User: The target is an ABM domain-containing protein from Micrococcaceae: MIRTQLPLKTRPGLVQGVLDFYADRGILARSLAQPGCLAAEIRVPLPVQDYVVVSAVWESESAYQSWVGNPERATAAKDLNALLDNAEDHLGDAEISVIHDFRAARPGSTAS

The starting binder is a nanobody: QVQLQESGGGLEQAGDSLRLSCAASGLAFSRRNMGWFRQAPGKEREFVAYISSTGGYTYYTNSVKGRFTISRDNAKNTVYLQMNSLKPEDTAVYYCARVPALFGRESVENAKYWGQGTQVTVSS

Modelled complex:
């Protein structure tokens, strides 16, 4: 079981624009519908600094990479790109971790 | 100051093998997906192979599948392309690049930090 954490640097003042984009396009729901996706979330780190993190839990890296290869994901990403700061190399690549141990006070959550 | 430098190209005969290297600097290499691309004379640059940041997932264009192997050594900040059973149609300048996988694994348009490339020539 793995966790992916995808940092997205937004253009100045566009954090809400990215959140709205994800909501309007149902992107987290599409991720969760993929085979082997167990959880999906979008986070705004504090303090707010034009930055979001898209995170998901997958049964395997292969399951995640099937989502990466989905043409609908790539199409949505082209539209999302207008809201992102592409000036540096901190876009487009998720950090991938093996979930070694997980415990939650609210059963069914993998992001707490 | 990201720099990618390809090496290992040369003149080979059909059926030969060749290993390309791509050294990266100024890049958080262990957190980046990487790819190999090629450009034959008079053609546009095309996707060849992709490797995930962990090295745990690879993907190939159909014409090289089973003959080429992409690999990486994150301790050396290096990505490799092992090319076996070379064919004259593999003749091209080979480039490595960072692949921002958000925009797809095969995207030439969104690939970043192109090196100068290394020439591979395969004679019949």
């Amino acid at each position: 079981m793995i966790r992916t954490q995808l940092p997205l640097k937004t253009r100045p003042g566009l954090v809400q624009g990215v959140l709205d984009f994800y909501a309007d396009r149902g992107i987290l729901a599409r991720s969760l519908a993929q085979p082997g996706c167990l959880a999906a979330e979008i986070r705004v780190p504090l303090p707010v600094q034009d930055y979001v993190v898209v995170s998901a839990v997958w049964e395997s890296e292969s399951a995640y990479q099937s989502w990466v290869g989905n043409p609908e994901r790539a199409t949505a990403a082209k539209d999302l790109n207008a809201l992102l700061d592409n000036a540096e190399d901190h876009l487009g690549d998720a950090e991938i971790s093996v979930i070694h141990d997980f415990r939650a006070a609210r059963p069914g959550s993998t992001a707490s | 100051q990201v720099q990618l430098q390809e090496s290992g190209g040369g003149l080979e005969q059909a059926g030969d093998s060749l290993r390309l290297s791509c050294a990266a600097s100024g890049l958080a290499f262990s957190r980046r997906n990487m790819g190999w691309f090629r450009q034959a004379p008079g053609k546009e640059r095309e996707f060849v192979a992709y490797i995930s940041s962990t090295g745990g997932y690879t993907y190939y264009t159909n014409s090289v599948k089973g003959r080429f192997t992409i690999s990486r050594d994150n301790a050396k900040n290096t990505v490799y392309l092992q090319m076996n059973s070379l064919k004259p149609e593999d003749t091209a300048v080979y480039y490595c690049a960072r692949v921002p996988a958000l925009f797809g694994r095969e995207s030439v348009e969104n690939a970043k930090y192109w090196g100068q490339g290394t020439q591979v020539t395969v004679s019949s």

Where do they meet?

Reply: The site spans the target's helical residues from E61 to N81, strand residues L6, L8 and I96, and an acidic loop carrying E88, D89 and D93. Numbering runs sequentially along each chain, without an antibody scheme. All structures and binding effects here are computed predictions, not laboratory measurements. Each trial edits the reference, the best design so far, and is compared with it.

User: What does T54→E do in CDR2?

Reply: It is predicted to be strongly deleterious. T54 hydrogen-bonds to the target's E61 and packs against E61 and I96. Glutamate keeps no steady contact, and the binder's S52 also loses its bond to E61. Repulsion between the carboxylates is a likely cause.

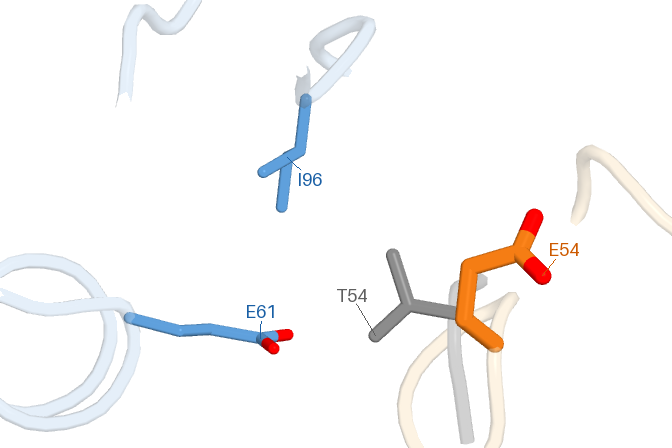
T54→E beside the target's E61 and I96, with the old side chain gray, the new one orange and target residues blue. Dashes in these pictures mark polar contacts in a single prediction; a bond that most other predictions lack is treated as absent in the text.

User: And L27→T in CDR1?

Reply: The prediction is deleterious. Leucine only grazes the target's D89, and threonine makes no lasting contact. So small a change at the interface explains little.

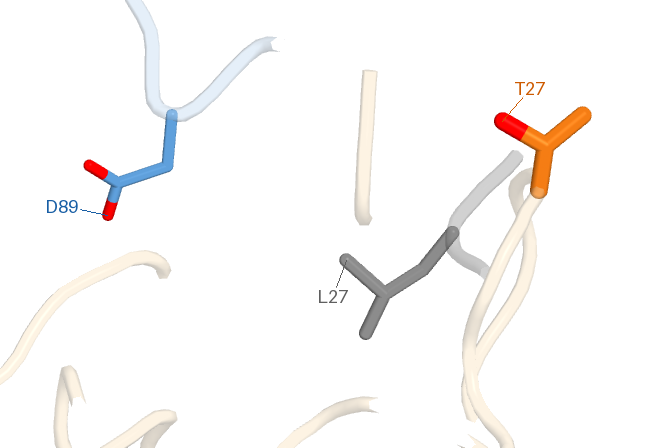
L27→T near the target's D89.

User: How does S53→G fare in CDR2?

Reply: It is predicted to be strongly deleterious. Serine merely brushes the target's A94, yet with glycine the binder cannot be placed reliably. Added flexibility may unsettle the neighbors that bind the target's E61.

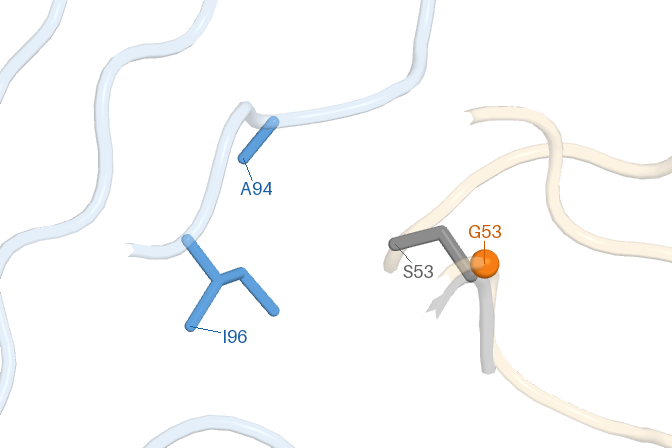
S53→G laid onto the reference pose, with the target's A94 and I96.

User: What about L27→A?

Reply: This is predicted to be deleterious. The faint touch on the target's D89 disappears. Since threonine and alanine both fall short, leucine's bulk may support the shape of CDR1.

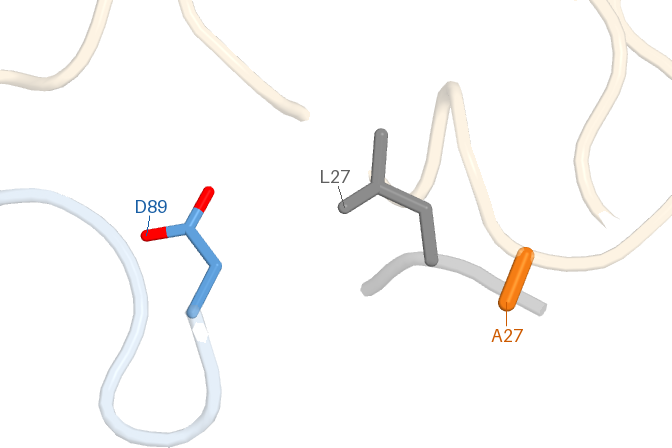
L27→A near the target's D89.

User: Suppose S53→D comes with Y113→W in CDR3?

Reply: The pair is predicted to be deleterious. Aspartate, like serine, only skims the target's A94. Tryptophan trades tyrosine's packing and backbone bond at the target's D89 for packing and a hydrogen bond at E88. The binder's Y50 and T54 also lose contacts with Q65 and I96, respectively. Neither edit can be blamed alone.

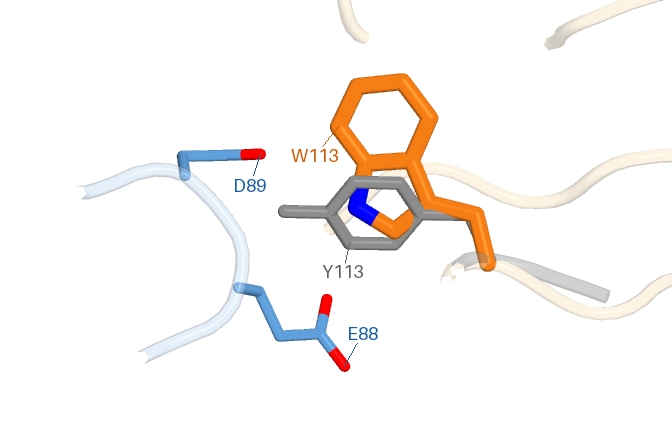
Y113→W with the target's E88 and D89.

User: What of G26→S with A28→T in CDR1?

Reply: A deleterious effect is predicted. G26's marginal contact with the target's D89 goes, and position 28 has no steady partner either way. The contacts offer no clear explanation.

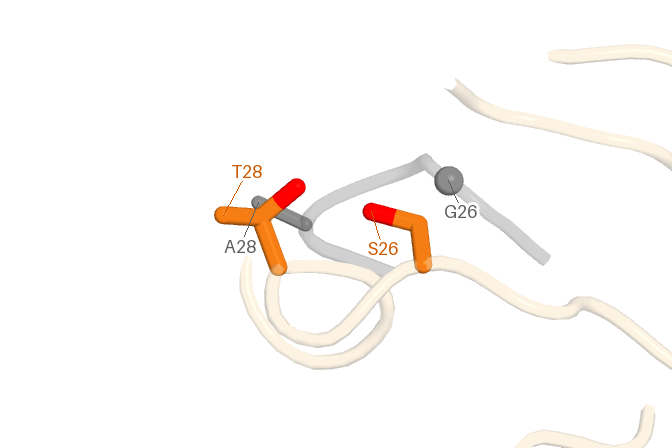
G26→S and A28→T, with no target residue close enough to draw.

User: And Y50→K in CDR2?

Reply: The edit is predicted to be severely deleterious. Y50 hydrogen-bonds to the target's Q65, whereas the lysine variant has no dependable binding pose. Lysine can also donate hydrogen bonds, so the missing ring or added charge may be responsible.

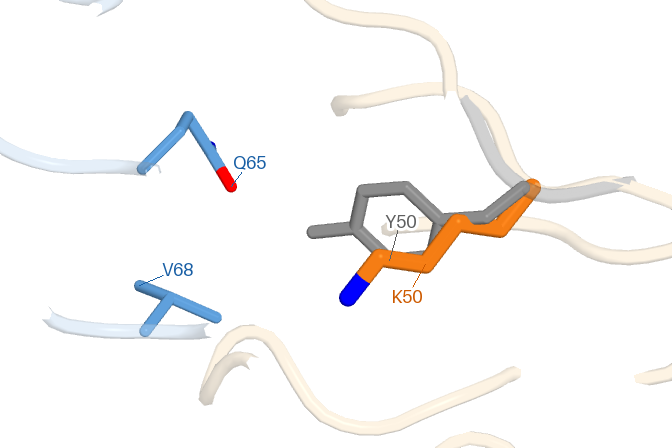
Y50→K laid onto the reference pose, with the target's Q65 and V68.

User: What happens with R32→Y in CDR1 and Y57→R in CDR2?

Reply: Together they are predicted to be strongly deleterious. R32 forms a salt bridge with the target's D89 and bonds to its backbone, while Y57 rests against the target's Q65. The variant has no reliable pose. Losing either the charge pair or the aromatic packing could account for that.

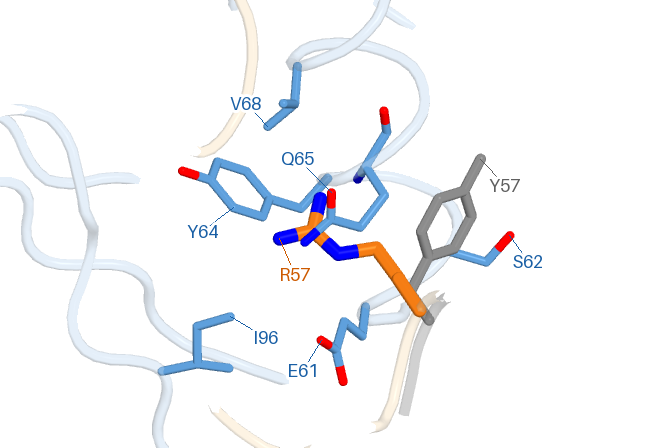
Y57→R laid onto the reference pose, with target residues including E61, Q65 and V68.

User: How about G56→K in CDR2?

Reply: The prediction is strongly deleterious. Glycine lies just within reach of the target's E61, but lysine yields no trustworthy pose despite its complementary charge. The loop may need glycine's small size or backbone freedom.

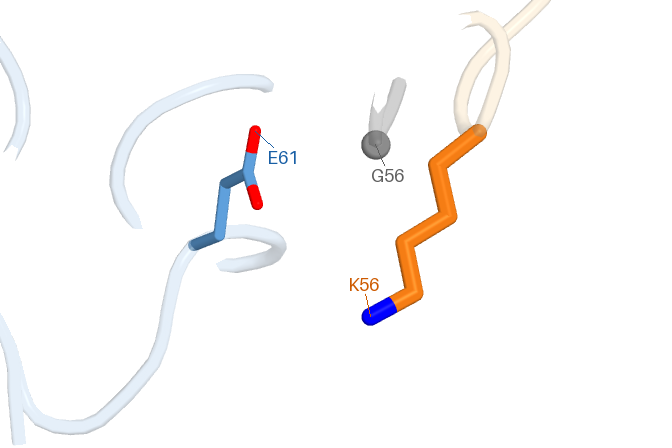
G56→K near the target's E61.

User: What do A101→N and R105→H do in CDR3?

Reply: They are predicted to be beneficial, and this variant becomes the reference. Asparagine keeps alanine's backbone bonds to the target's R73, G92 and D93 and adds packing on V68. Histidine retains arginine's contact with V68, bonds to Q65 itself instead of its backbone, and packs against it. The binder's R98 gains a salt bridge to D89, while Y50 loses its Q65 bond. A closer fit against the helix may help, but the credit cannot be divided.

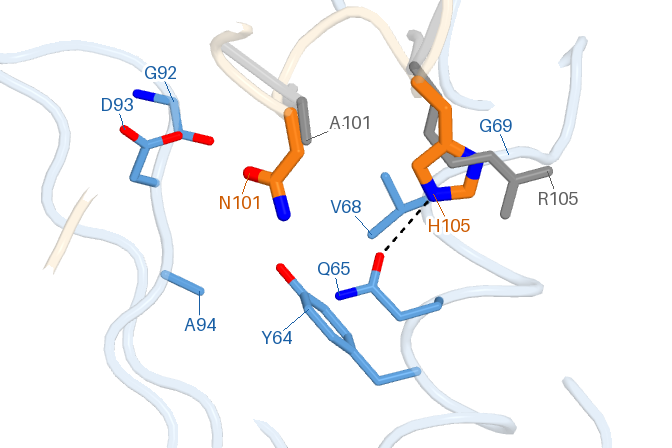
A101→N and R105→H with target residues including Q65, V68, G92 and D93.

User: And L102→F in CDR3?

Reply: It is predicted to be deleterious. Phenylalanine keeps the target's A77 and reaches L8, L80 and L84, but gives up leucine's packing and backbone bond at G92. The binder also loses the R98 salt bridge to D89 and the N101 bond to R73. The larger ring may gain hydrophobic contact by pushing the loop out of position.

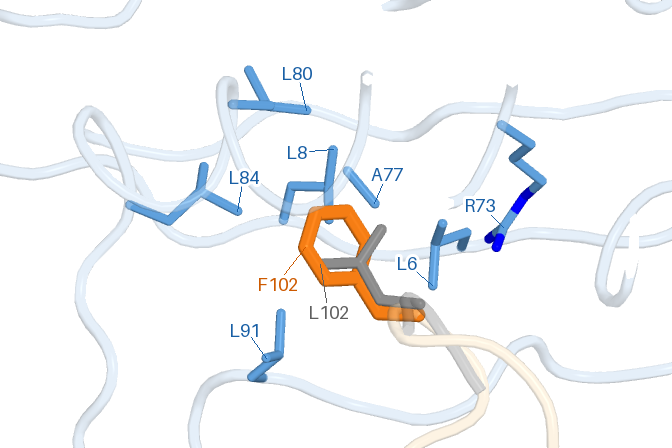
L102→F with target residues including L8, A77, L80 and L84.

User: What about R98→H with G104→R in CDR3?

Reply: The combination is predicted to be deleterious. R98 forms salt bridges with the target's D89 and D93 and bonds to the L91 backbone; histidine manages only a hydrogen bond to D93. R104 adds contacts with the target's G69 and A74. These plausibly fail to repay the lost charge pairing, though the edits are not separated.

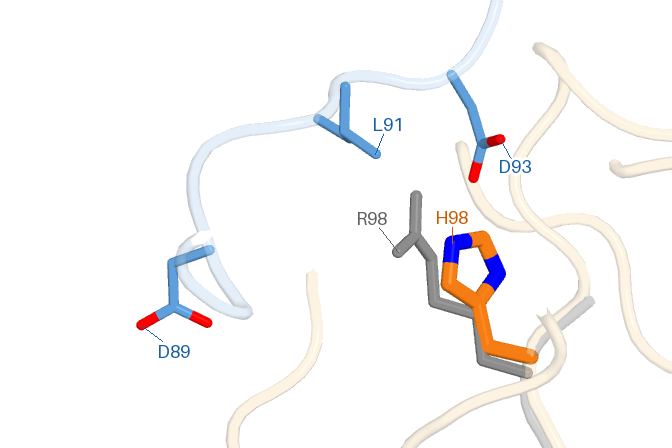
R98→H with the target's D89, L91 and D93.

User: How does S53→N fare?

Reply: The predicted effect is beneficial, so the edit joins the reference. Where serine only brushes the target's A94, asparagine hydrogen-bonds to its backbone. The binder's N33, N101 and Y113 also gain contacts with D93, L6 and E88, respectively. The amide seems to supply both reach and a hydrogen-bond donor, which similarly sized aspartate lacks.

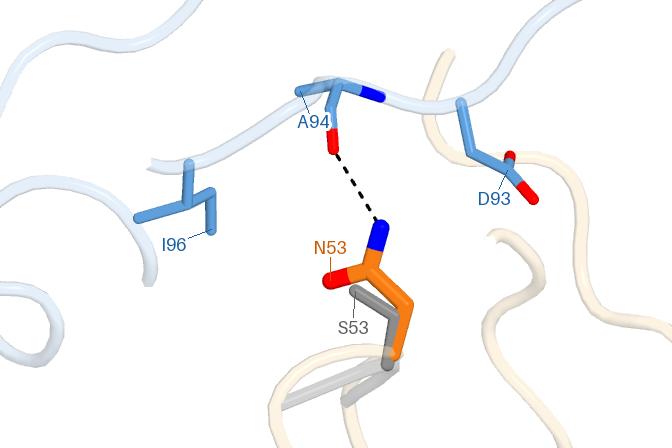
S53→N with the target's D93, A94 and I96.

User: And S107→A in CDR3?

Reply: This is predicted to be deleterious. Neither residue steadily touches the target, and the binder's E109 even gains a salt bridge to the target's K78. The contacts leave the result unexplained.

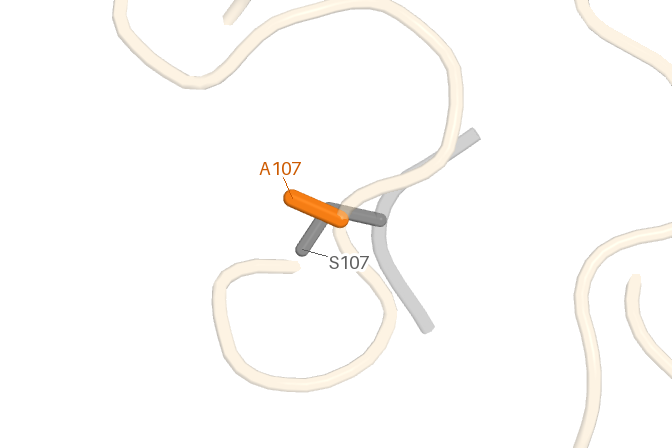
S107→A, with no target residue close enough to draw.

User: What does N101→T do?

Reply: It is predicted to be beneficial and is carried into the reference. Threonine gives up asparagine's current hydrogen bond to the target's Y64 but keeps the bonds to R73, D93 and A94. Its packing extends from L6 and D93 to V68 and A94. A compact, branched side chain with a methyl group probably suits this partly hydrophobic spot.

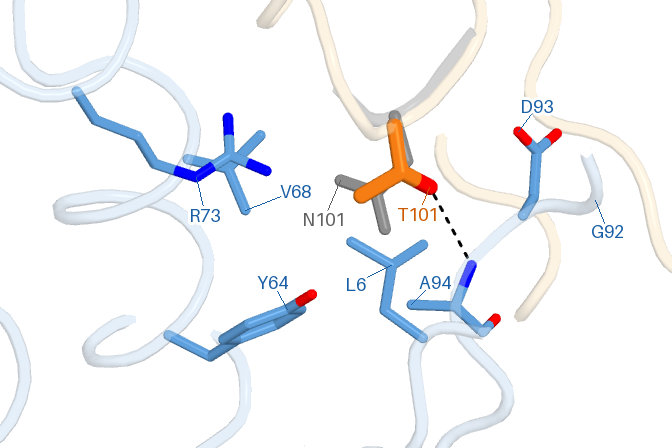
N101→T with target residues including L6, Y64, V68, D93 and A94.

User: What if R32→H accompanies Y57→K?

Reply: A strongly deleterious effect is predicted. The reference has R32 paired with the target's D89 and Y57 lying against E61 and Q65; the variant cannot be positioned with confidence. Both positions again change together, so their separate importance remains unknown.

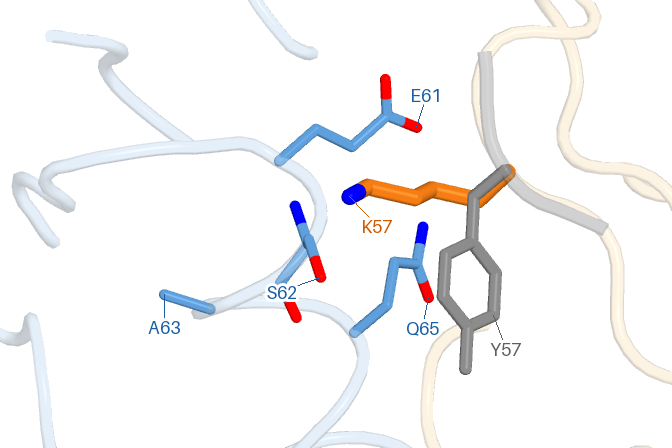
Y57→K laid onto the reference pose, with target residues including E61, S62 and Q65.

User: And G56→P?

Reply: Proline is predicted to be deleterious. Glycine's light touch on the target's E61 vanishes. Taken with the lysine result, this suggests the loop favors a backbone shape that glycine adopts most easily.

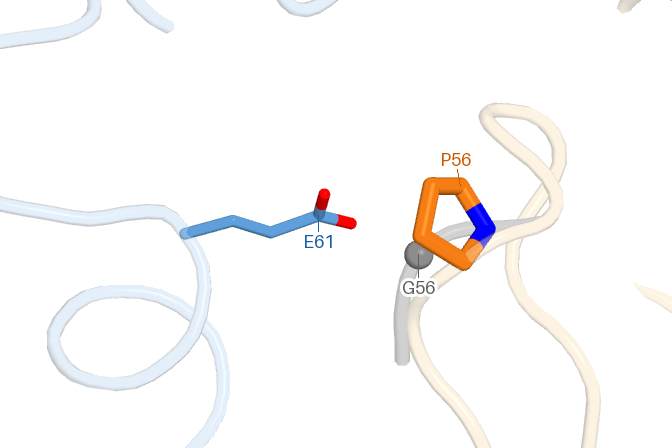
G56→P near the target's E61.

User: How do T54→S and H105→R fare?

Reply: They are predicted to be deleterious together. Serine keeps the bond to the target's E61 but loses threonine's packing on E61 and I96. Arginine bonds to the Q65 backbone and leans on G69, abandoning histidine's packing on Q65 and V68. Either loss could be responsible.

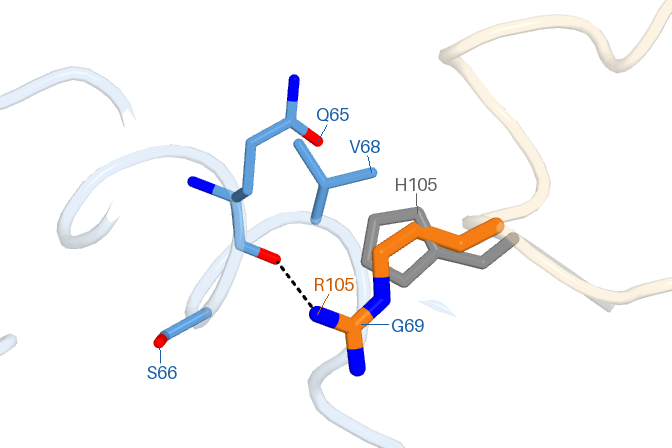
H105→R with the target's Q65, S66, V68 and G69.

User: Which design is best overall?

Reply: The reference carrying S53→N, A101→T and R105→H has a confidently modelled interface and is predicted to bind far better than the start: QVQLQESGGGLEQAGDSLRLSCAASGLAFSRRNMGWFRQAPGKEREFVAYISNTGGYTYYTNSVKGRFTISRDNAKNTVYLQMNSLKPEDTAVYYCARVPTLFGHESVENAKYWGQGTQVTVSS

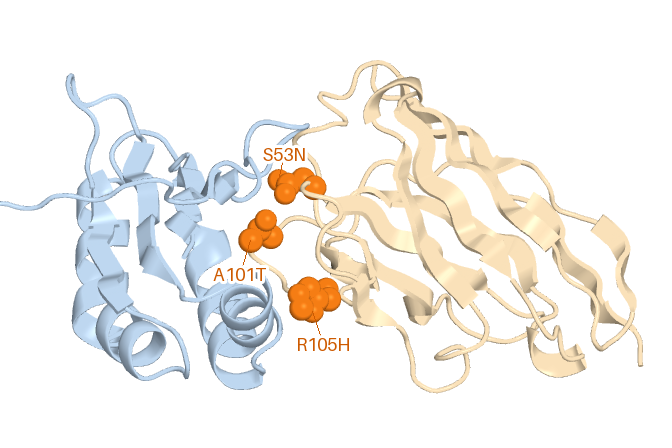
The final complex, with the target pale blue, the binder pale orange and side chains that differ from the start as orange spheres.

User: What does this target want from a binder?

Reply: The predictions favor arginines at binder positions 32 and 98 facing the target's D89 and D93, with K112 and Y113 bonding to the same loop's backbone. In CDR2 they favor S52 and T54 as neutral donors to the target's E61, N53 reaching the A94 backbone, and aromatic Y57 against the helix. In CDR3 they favor compact T101 by the target's L6 and V68, hydrophobic L102 and F103 on A77, and H105 against Q65 and V68. Several of these preferences rest on paired edits or on contacts alone.

They disfavor an acid at binder position 54, glycine at 53, lysine at 50 and a bulkier ring at 102. They also favor keeping the binder's L27, G56 and S107, although these make little or no contact with the target.